# Nanobody variants against the MPN domain of FN0909

The target was the MPN domain of the UPF0758 protein FN0909 from Fusobacterium nucleatum subsp. nucleatum.

Target sequence: KISNKDILLKYLRNKIGYEEIEKFYVIYLSSSNEVIEFEENSVGTLDRSSVYPREIYKKVINLNAKSIILAHNHPSDNITPSKSDIELTNEIAKGLKNFGALLIEHIIITKNSYFSFLEEGLI

Starting nanobody, numbered sequentially along the chain: EVQLLESGGGEVQPGGSLRLSCAASGFTFSSYRMSWYRQAPGKQREWVSHIYIKGITSYAESVKGRFTISRDNAKNTLYLQMSSLRAEDTAVYYCARLYKTGNPEDAVWGQGTLVTVKP

Backbone model:
Amino acid sequence: KISNKDILLKYLRNKIGYEEIEKFYVIYLSSSNEVIEFEENSVGTLDRSSVYPREIYKKVINLNAKSIILAHNHPSDNITPSKSDIELTNEIAKGLKNFGALLIEHIIITKNSYFSFLEEGLI
Amino acid sequence: EVQLLESGGGEVQPGGSLRLSCAASGFTFSSYRMSWYRQAPGKQREWVSHIYIKGITSYAESVKGRFTISRDNAKNTLYLQMSSLRAEDTAVYYCARLYKTGNPEDAVWGQGTLVTVKP
């Protein structure tokens, strides 16, 4: 159960805190903030991956998720989001509202620190 | 009414320093991300630096290590400390309040303050 940010950060650090390449993750949550699914979004070929908001929306509907959390790591230890991180986050948030679901957080995690989109006013 | 008023520009020799200020009014300053942009004559406006609500900062590669963005929420003021100035830093510098998106076209802009680095 993920009920506050400290629990979320501990969960993410445990799951992805030591990844050496950049990977994107989606946490699908129930109405009681229990994890329905933790998904590594490694959709691609020949060691490539990309994020497809349409696939996220499909899973939200199929899992009957109330909310999601986005997460990704920066192996460089740089916690600031890129322009594309911000654009993707905004697109996903807008689409989720159409289904009555919420994007409640996006965490960039590094070995030593983190960036919260919610805390920094991006969500 | 939202207002952003930049000051502190002027002429400086190469290698010199300037501190720009941006006085903000008409909104809850502490609740917004703030940014500096600049526009050199004949060029597009370019991003210089962001400061986020909790004080995390980021910089364009061209100014990293030479410029420091900061904010004083009690005084509703954004700052840019510039050092090791170069001719290529000559530009009008703009203070910006950012909306939740990162799109500069959604920003509220000040009038700008001119920085000239002499040859």

All structures and changes in binding described here were predicted by computer, and none was measured experimentally.

## The side chains of CDR2

Variant 1, Y52->F + G102->Y, was predicted to bind more weakly than the starting design, which served as the first running best. The binder's Y52 had rested against target F115 and E120, while G102 in CDR3 only grazed target N90. The variant could not be placed reliably, so the lost hydroxyl, the added ring or both may have been responsible.

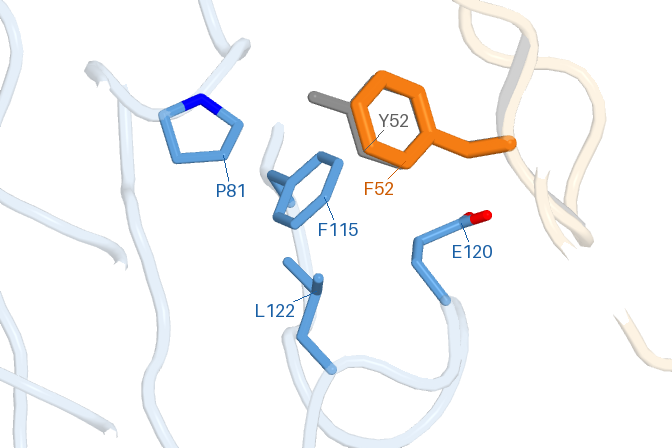
Y52->F laid onto the earlier pose near target P81, F115, E120 and L122, with the old side chain gray, the new one orange and target residues blue. In every panel, a dashed line is a polar contact in that particular model; the discussion ignores those that don't recur across predictions.

With I56->M + T101->D, the modelled interaction got weaker. Binder I56 had lain against target I79, F115 and E120, and T101 in CDR3 had brushed target I86 and N90. A flexible methionine might fit less snugly than a branched isoleucine, but no dependable pose emerged, and the new negative charge could also have mattered.

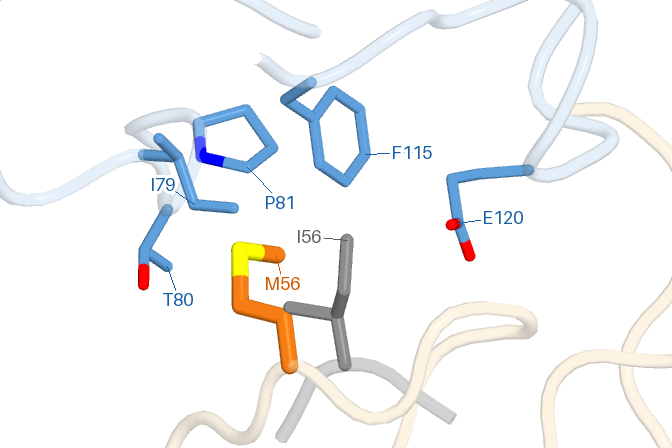
I56->M beside target I79, T80, P81, F115 and E120.

Variant 3, K54->L + I56->L, was a poorer predicted binder. Binder K54 had contacted target E119 and E120, with a backbone hydrogen bond to the latter. The mutations put a hydrophobic group beside two acids and reshaped the side chain facing target I79 and F115. The resulting pose was uncertain, and neither effect was isolated.

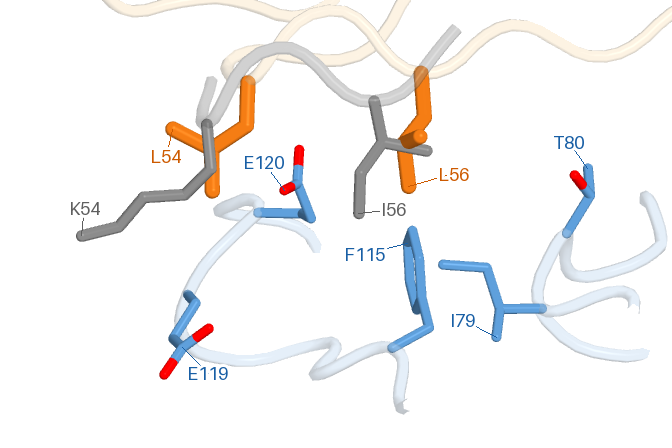
K54->L + I56->L with target I79, T80, F115, E119 and E120.

Y52->A + T101->Q was predicted to destabilize the complex. Alanine removed the ring that had met target F115 and E120, a plausible cost, although the glutamine may have contributed and there was no trustworthy structure to inspect.

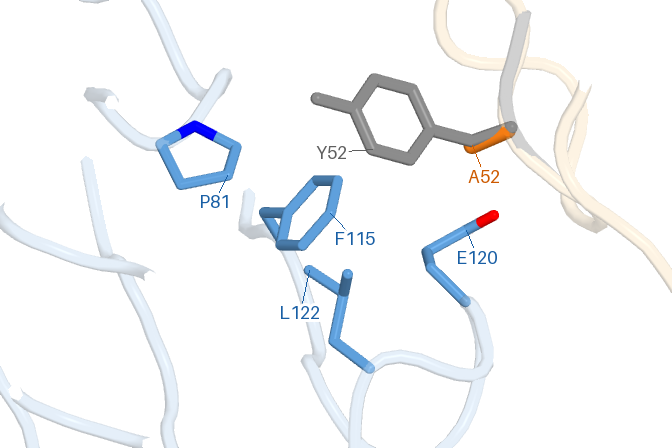
Y52->A laid onto the earlier pose, near target P81, F115, E120 and L122.

In variant 5, S58->Q was predicted to weaken binding. The small CDR2 serine had sat against target T80. With glutamine the nanobody had no well-defined placement, leaving the loss unexplained by contacts.

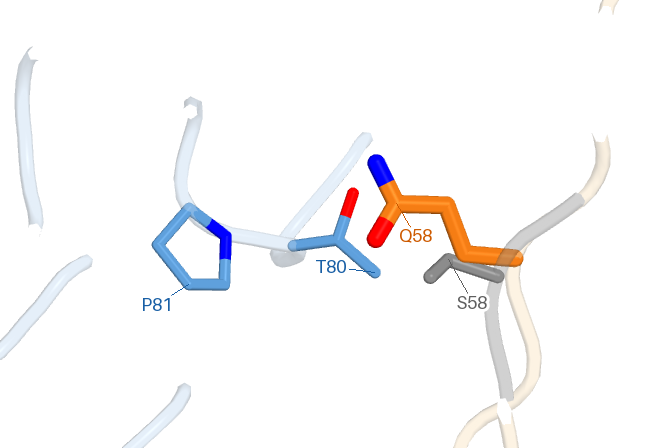
S58->Q next to target T80 and P81.

## CDR3 and the target's C-terminus

K100->F gave a poorer predicted binder. The binder's lysine had leaned on I123, the target's last residue. A rigid ring might suit this chain end less well than a flexible, charged side chain, though the pose was too uncertain to tell.

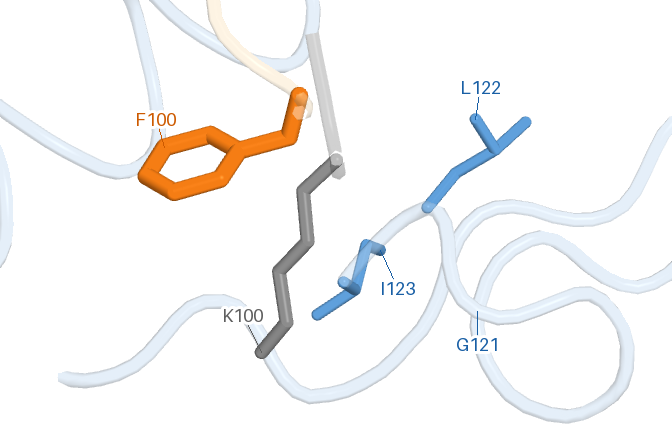
K100->F laid onto the earlier pose, beside target G121, L122 and I123.

Variant 7, K100->G + G102->D, left predicted binding about the same and was not kept. Binder position 100 exchanged its packing on target I123 for glancing contacts with G121 and L122, and D102 found no lasting partner. Meanwhile, binder K54 gained a salt bridge to target E119, which may have offset the lost packing.

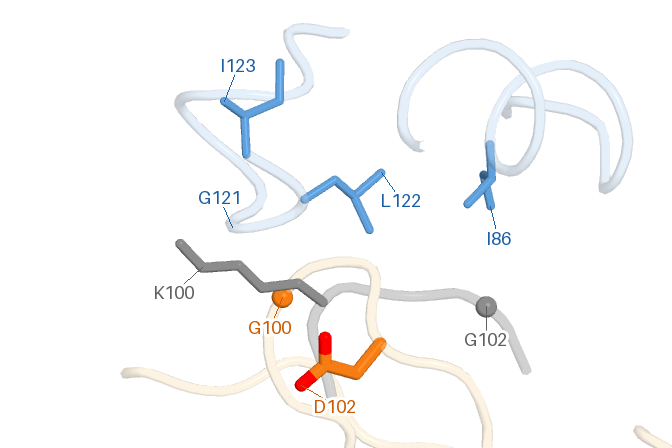
K100->G + G102->D with target I86, G121, L122 and I123.

## Polar contacts around target T80 and E120

The modelled interaction got weaker with T57->N. This CDR2 threonine had made only marginal contact with target T80, and the variant had no reliable pose. The contacts offered little explanation, although a beta-branched residue might help maintain the local backbone shape.

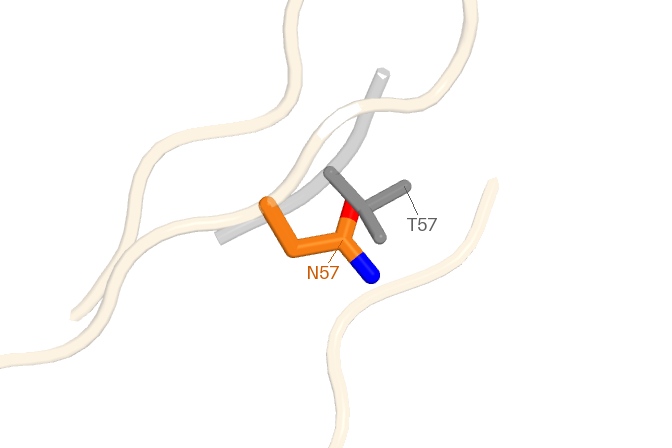
T57->N, with no target residue close enough to be drawn.

Variant 9, K54->S, was predicted to bind more tightly. Serine gave up the lysine's packing against target E119 and E120, but kept the backbone hydrogen bond to E120 and added another through its hydroxyl. A short, well-placed donor apparently suited this glutamate better than a long, positively charged chain. The variant became the running best.

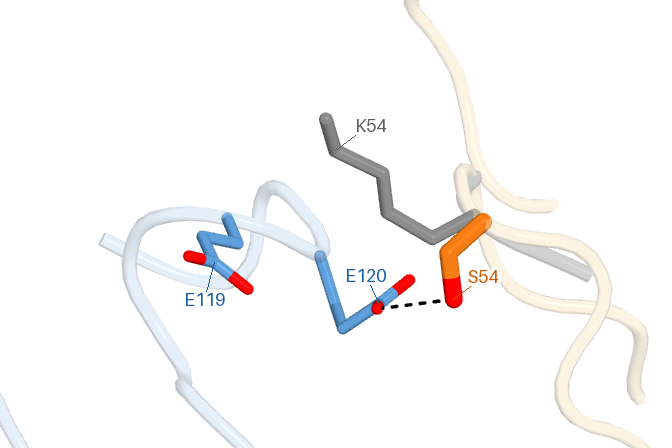
K54->S beside target E119 and E120.

On that background, S58->Q + T101->G made little difference to the modelled interaction and was set aside. Binder Q58 lay against target T80, as serine had. In the running best, the backbone of binder T101 hydrogen-bonded to target N90, whereas G101 bonded to the backbone of target G121. Since S58->Q alone had been unfavorable, either the glycine or the S54 background may have compensated.

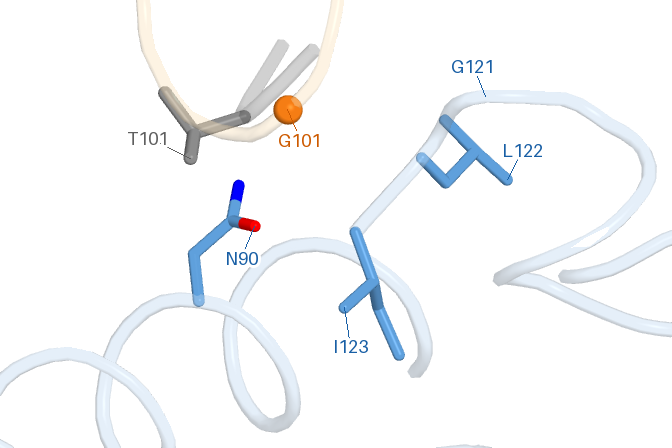
T101->G with target N90, G121, L122 and I123.

S54->G was predicted to weaken binding greatly. Glycine removed the hydroxyl that had bonded to target E120, and no convincing pose remained. It may also have loosened the loop that presented the backbone to the same glutamate.

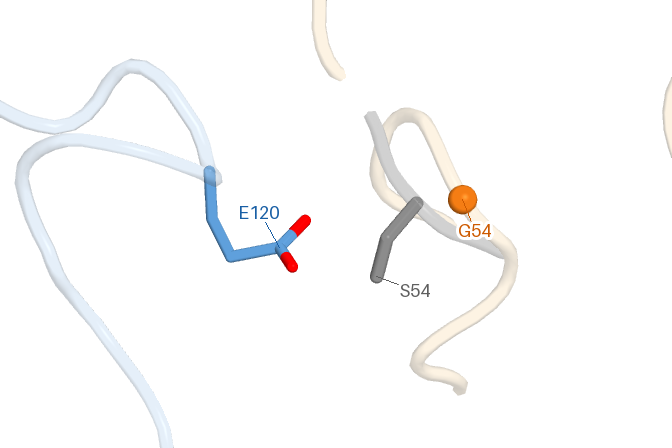
S54->G laid onto the earlier pose, beside target E120.

## The surface around target L122 and F115

Variant 12, R33->L + T101->G, was predicted to stabilize the complex. In CDR1, R33 had packed against target L122, while leucine only skimmed E120 and L122. Binder G101 retained the backbone hydrogen bond to target N90 and added one to the backbone of L122. Glycine's flexibility may have let the main chains meet, but neither mutation was tested alone. Both joined S54 in the running best.

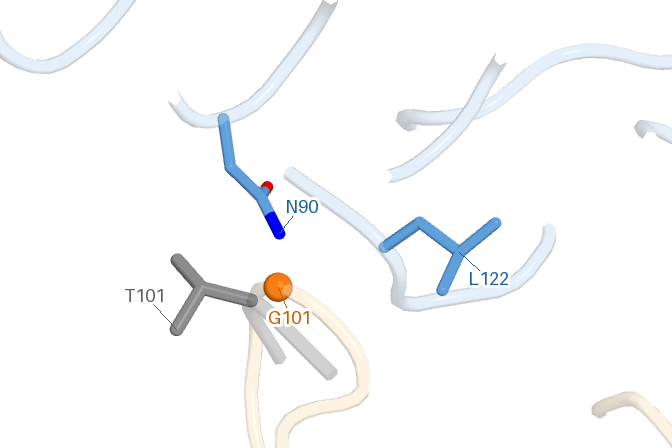
T101->G with target N90 and L122.

With I53->R + S58->N, the nanobody was predicted to bind more weakly. Binder R53 preserved the isoleucine's packing and backbone hydrogen bond with target E120, and it also contacted E119 and bonded to its backbone. Binder N58 still met target T80. These contacts did not explain the decline, a reminder that additional interactions need not improve a design.

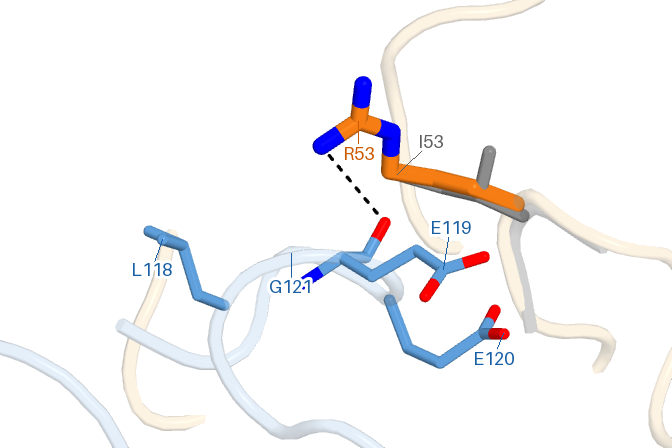
I53->R near target L118, E119, E120 and G121.

Variant 14, F29->I + Y52->F, weakened the modelled interaction. Binder position 29 in CDR1 had no persistent target contact before or after. F52 touched target P81, F115, E120 and L122 just as tyrosine had, and binder L33 gained packing on L122, so the contacts gave no clear cause. Both variants containing Y52->F lost ground, hinting at a role for the hydroxyl, but replacing F29 could also have disturbed CDR1.

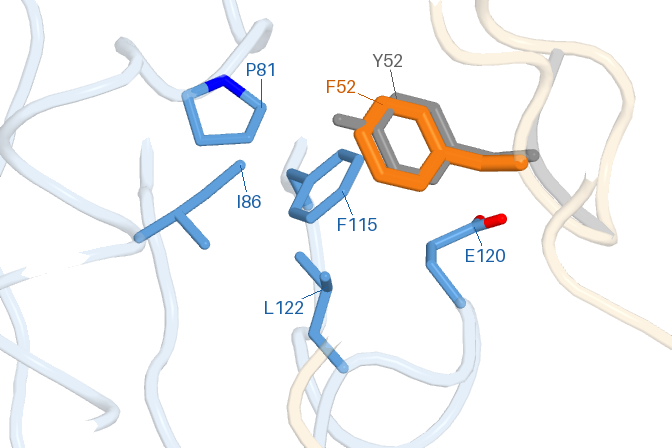
Y52->F among target P81, I86, F115, E120 and L122.

I53->H + I56->W produced a far poorer predicted binder. Binder I53 had engaged target E120, and I56 had covered target I79 and F115. Two rings may have crowded this close-fitting stretch of CDR2, though the variant could not be positioned with confidence and their effects were not separated.

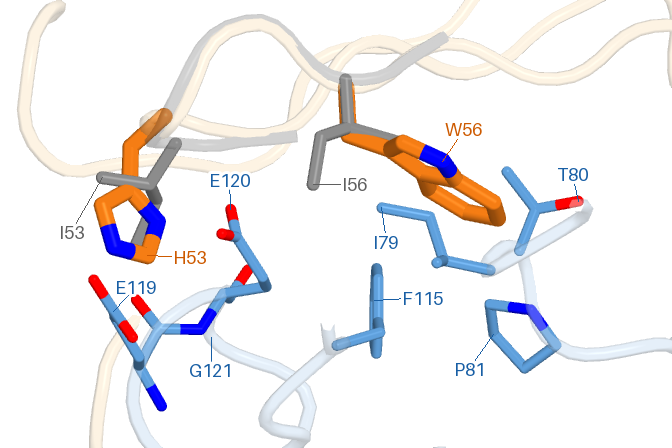
I53->H + I56->W laid onto the earlier pose, near target I79, F115, E119 and E120.

In variant 16, Y99->E was predicted to strengthen binding. Both the old and new CDR3 residues made only slight contact with target G121, so no new direct interaction explained the gain. Elsewhere, binder L33 settled against target L122, suggesting an indirect adjustment of the loops. E99 was carried into the running best.

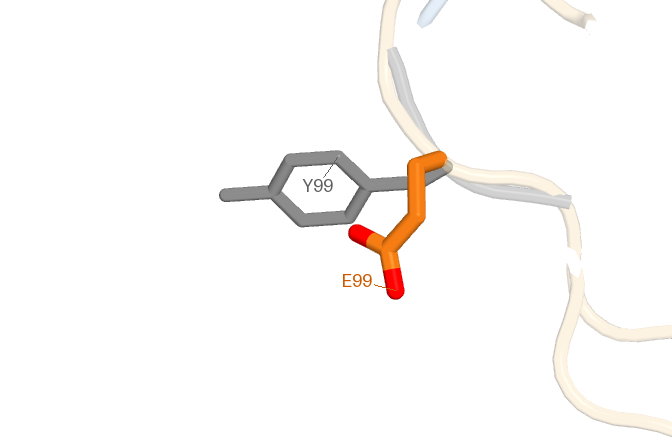
Y99->E, with no target residue close enough to be drawn.

Y52->L was predicted to destabilize the complex severely. The binder's tyrosine had spanned target P81, F115, E120 and L122, and with leucine no credible pose was found. Hydrophobicity alone seemed insufficient here, probably because leucine lacked the tyrosine's reach, flat face and hydroxyl.

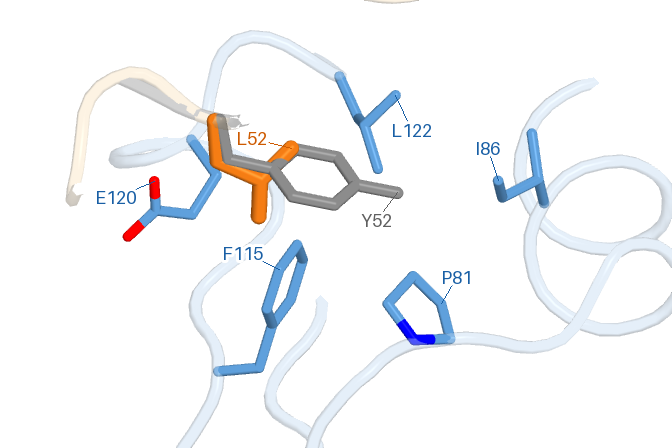
Y52->L laid onto the earlier pose, among target P81, I86, F115, E120 and L122.

## The interface as a whole

The best design was variant 16, carrying R33->L + K54->S + Y99->E + T101->G. It was a far better predicted binder than the starting nanobody, and its interface was modelled with confidence.

Final sequence: EVQLLESGGGEVQPGGSLRLSCAASGFTFSSYLMSWYRQAPGKQREWVSHIYISGITSYAESVKGRFTISRDNAKNTLYLQMSSLRAEDTAVYYCARLEKGGNPEDAVWGQGTLVTVKP

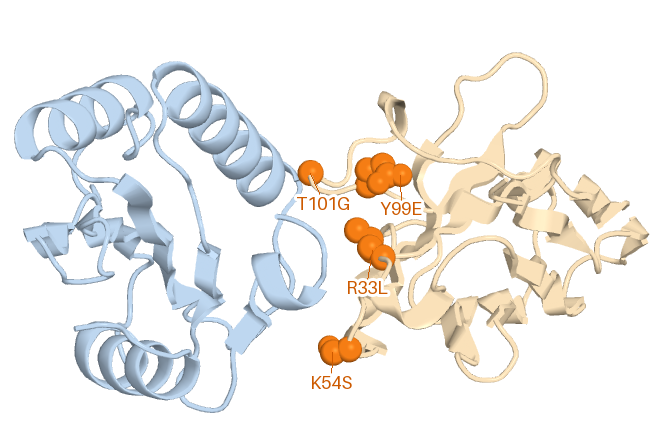
The final complex, with the target pale blue, the binder pale orange and the side chains that differ from the start as orange spheres.

The predictions favored an interface centered on the binder's CDR2. Tyrosine at 52 covered target P81, F115, E120 and L122, and isoleucine at 56 met target I79 and F115. Target E120 accepted hydrogen bonds from the binder's backbone at 53 and 54 and from a serine hydroxyl at 54, while a small serine at 58 rested on target T80.

Outside CDR2, the favored binder paired leucine at 33, against target L122, with glycine at 101, whose backbone bonded to target N90 and L122. Lysine at 100 lay on target I123, and glutamate was preferred to tyrosine at 99 despite little direct contact.

The predictions argued most clearly against leucine at binder position 52 and glycine at 54, and also against asparagine at 57 and phenylalanine at 100. Other replacements of Y52 and larger residues at 53 and 56 were disfavored only as parts of double mutants, so the evidence against them was less direct.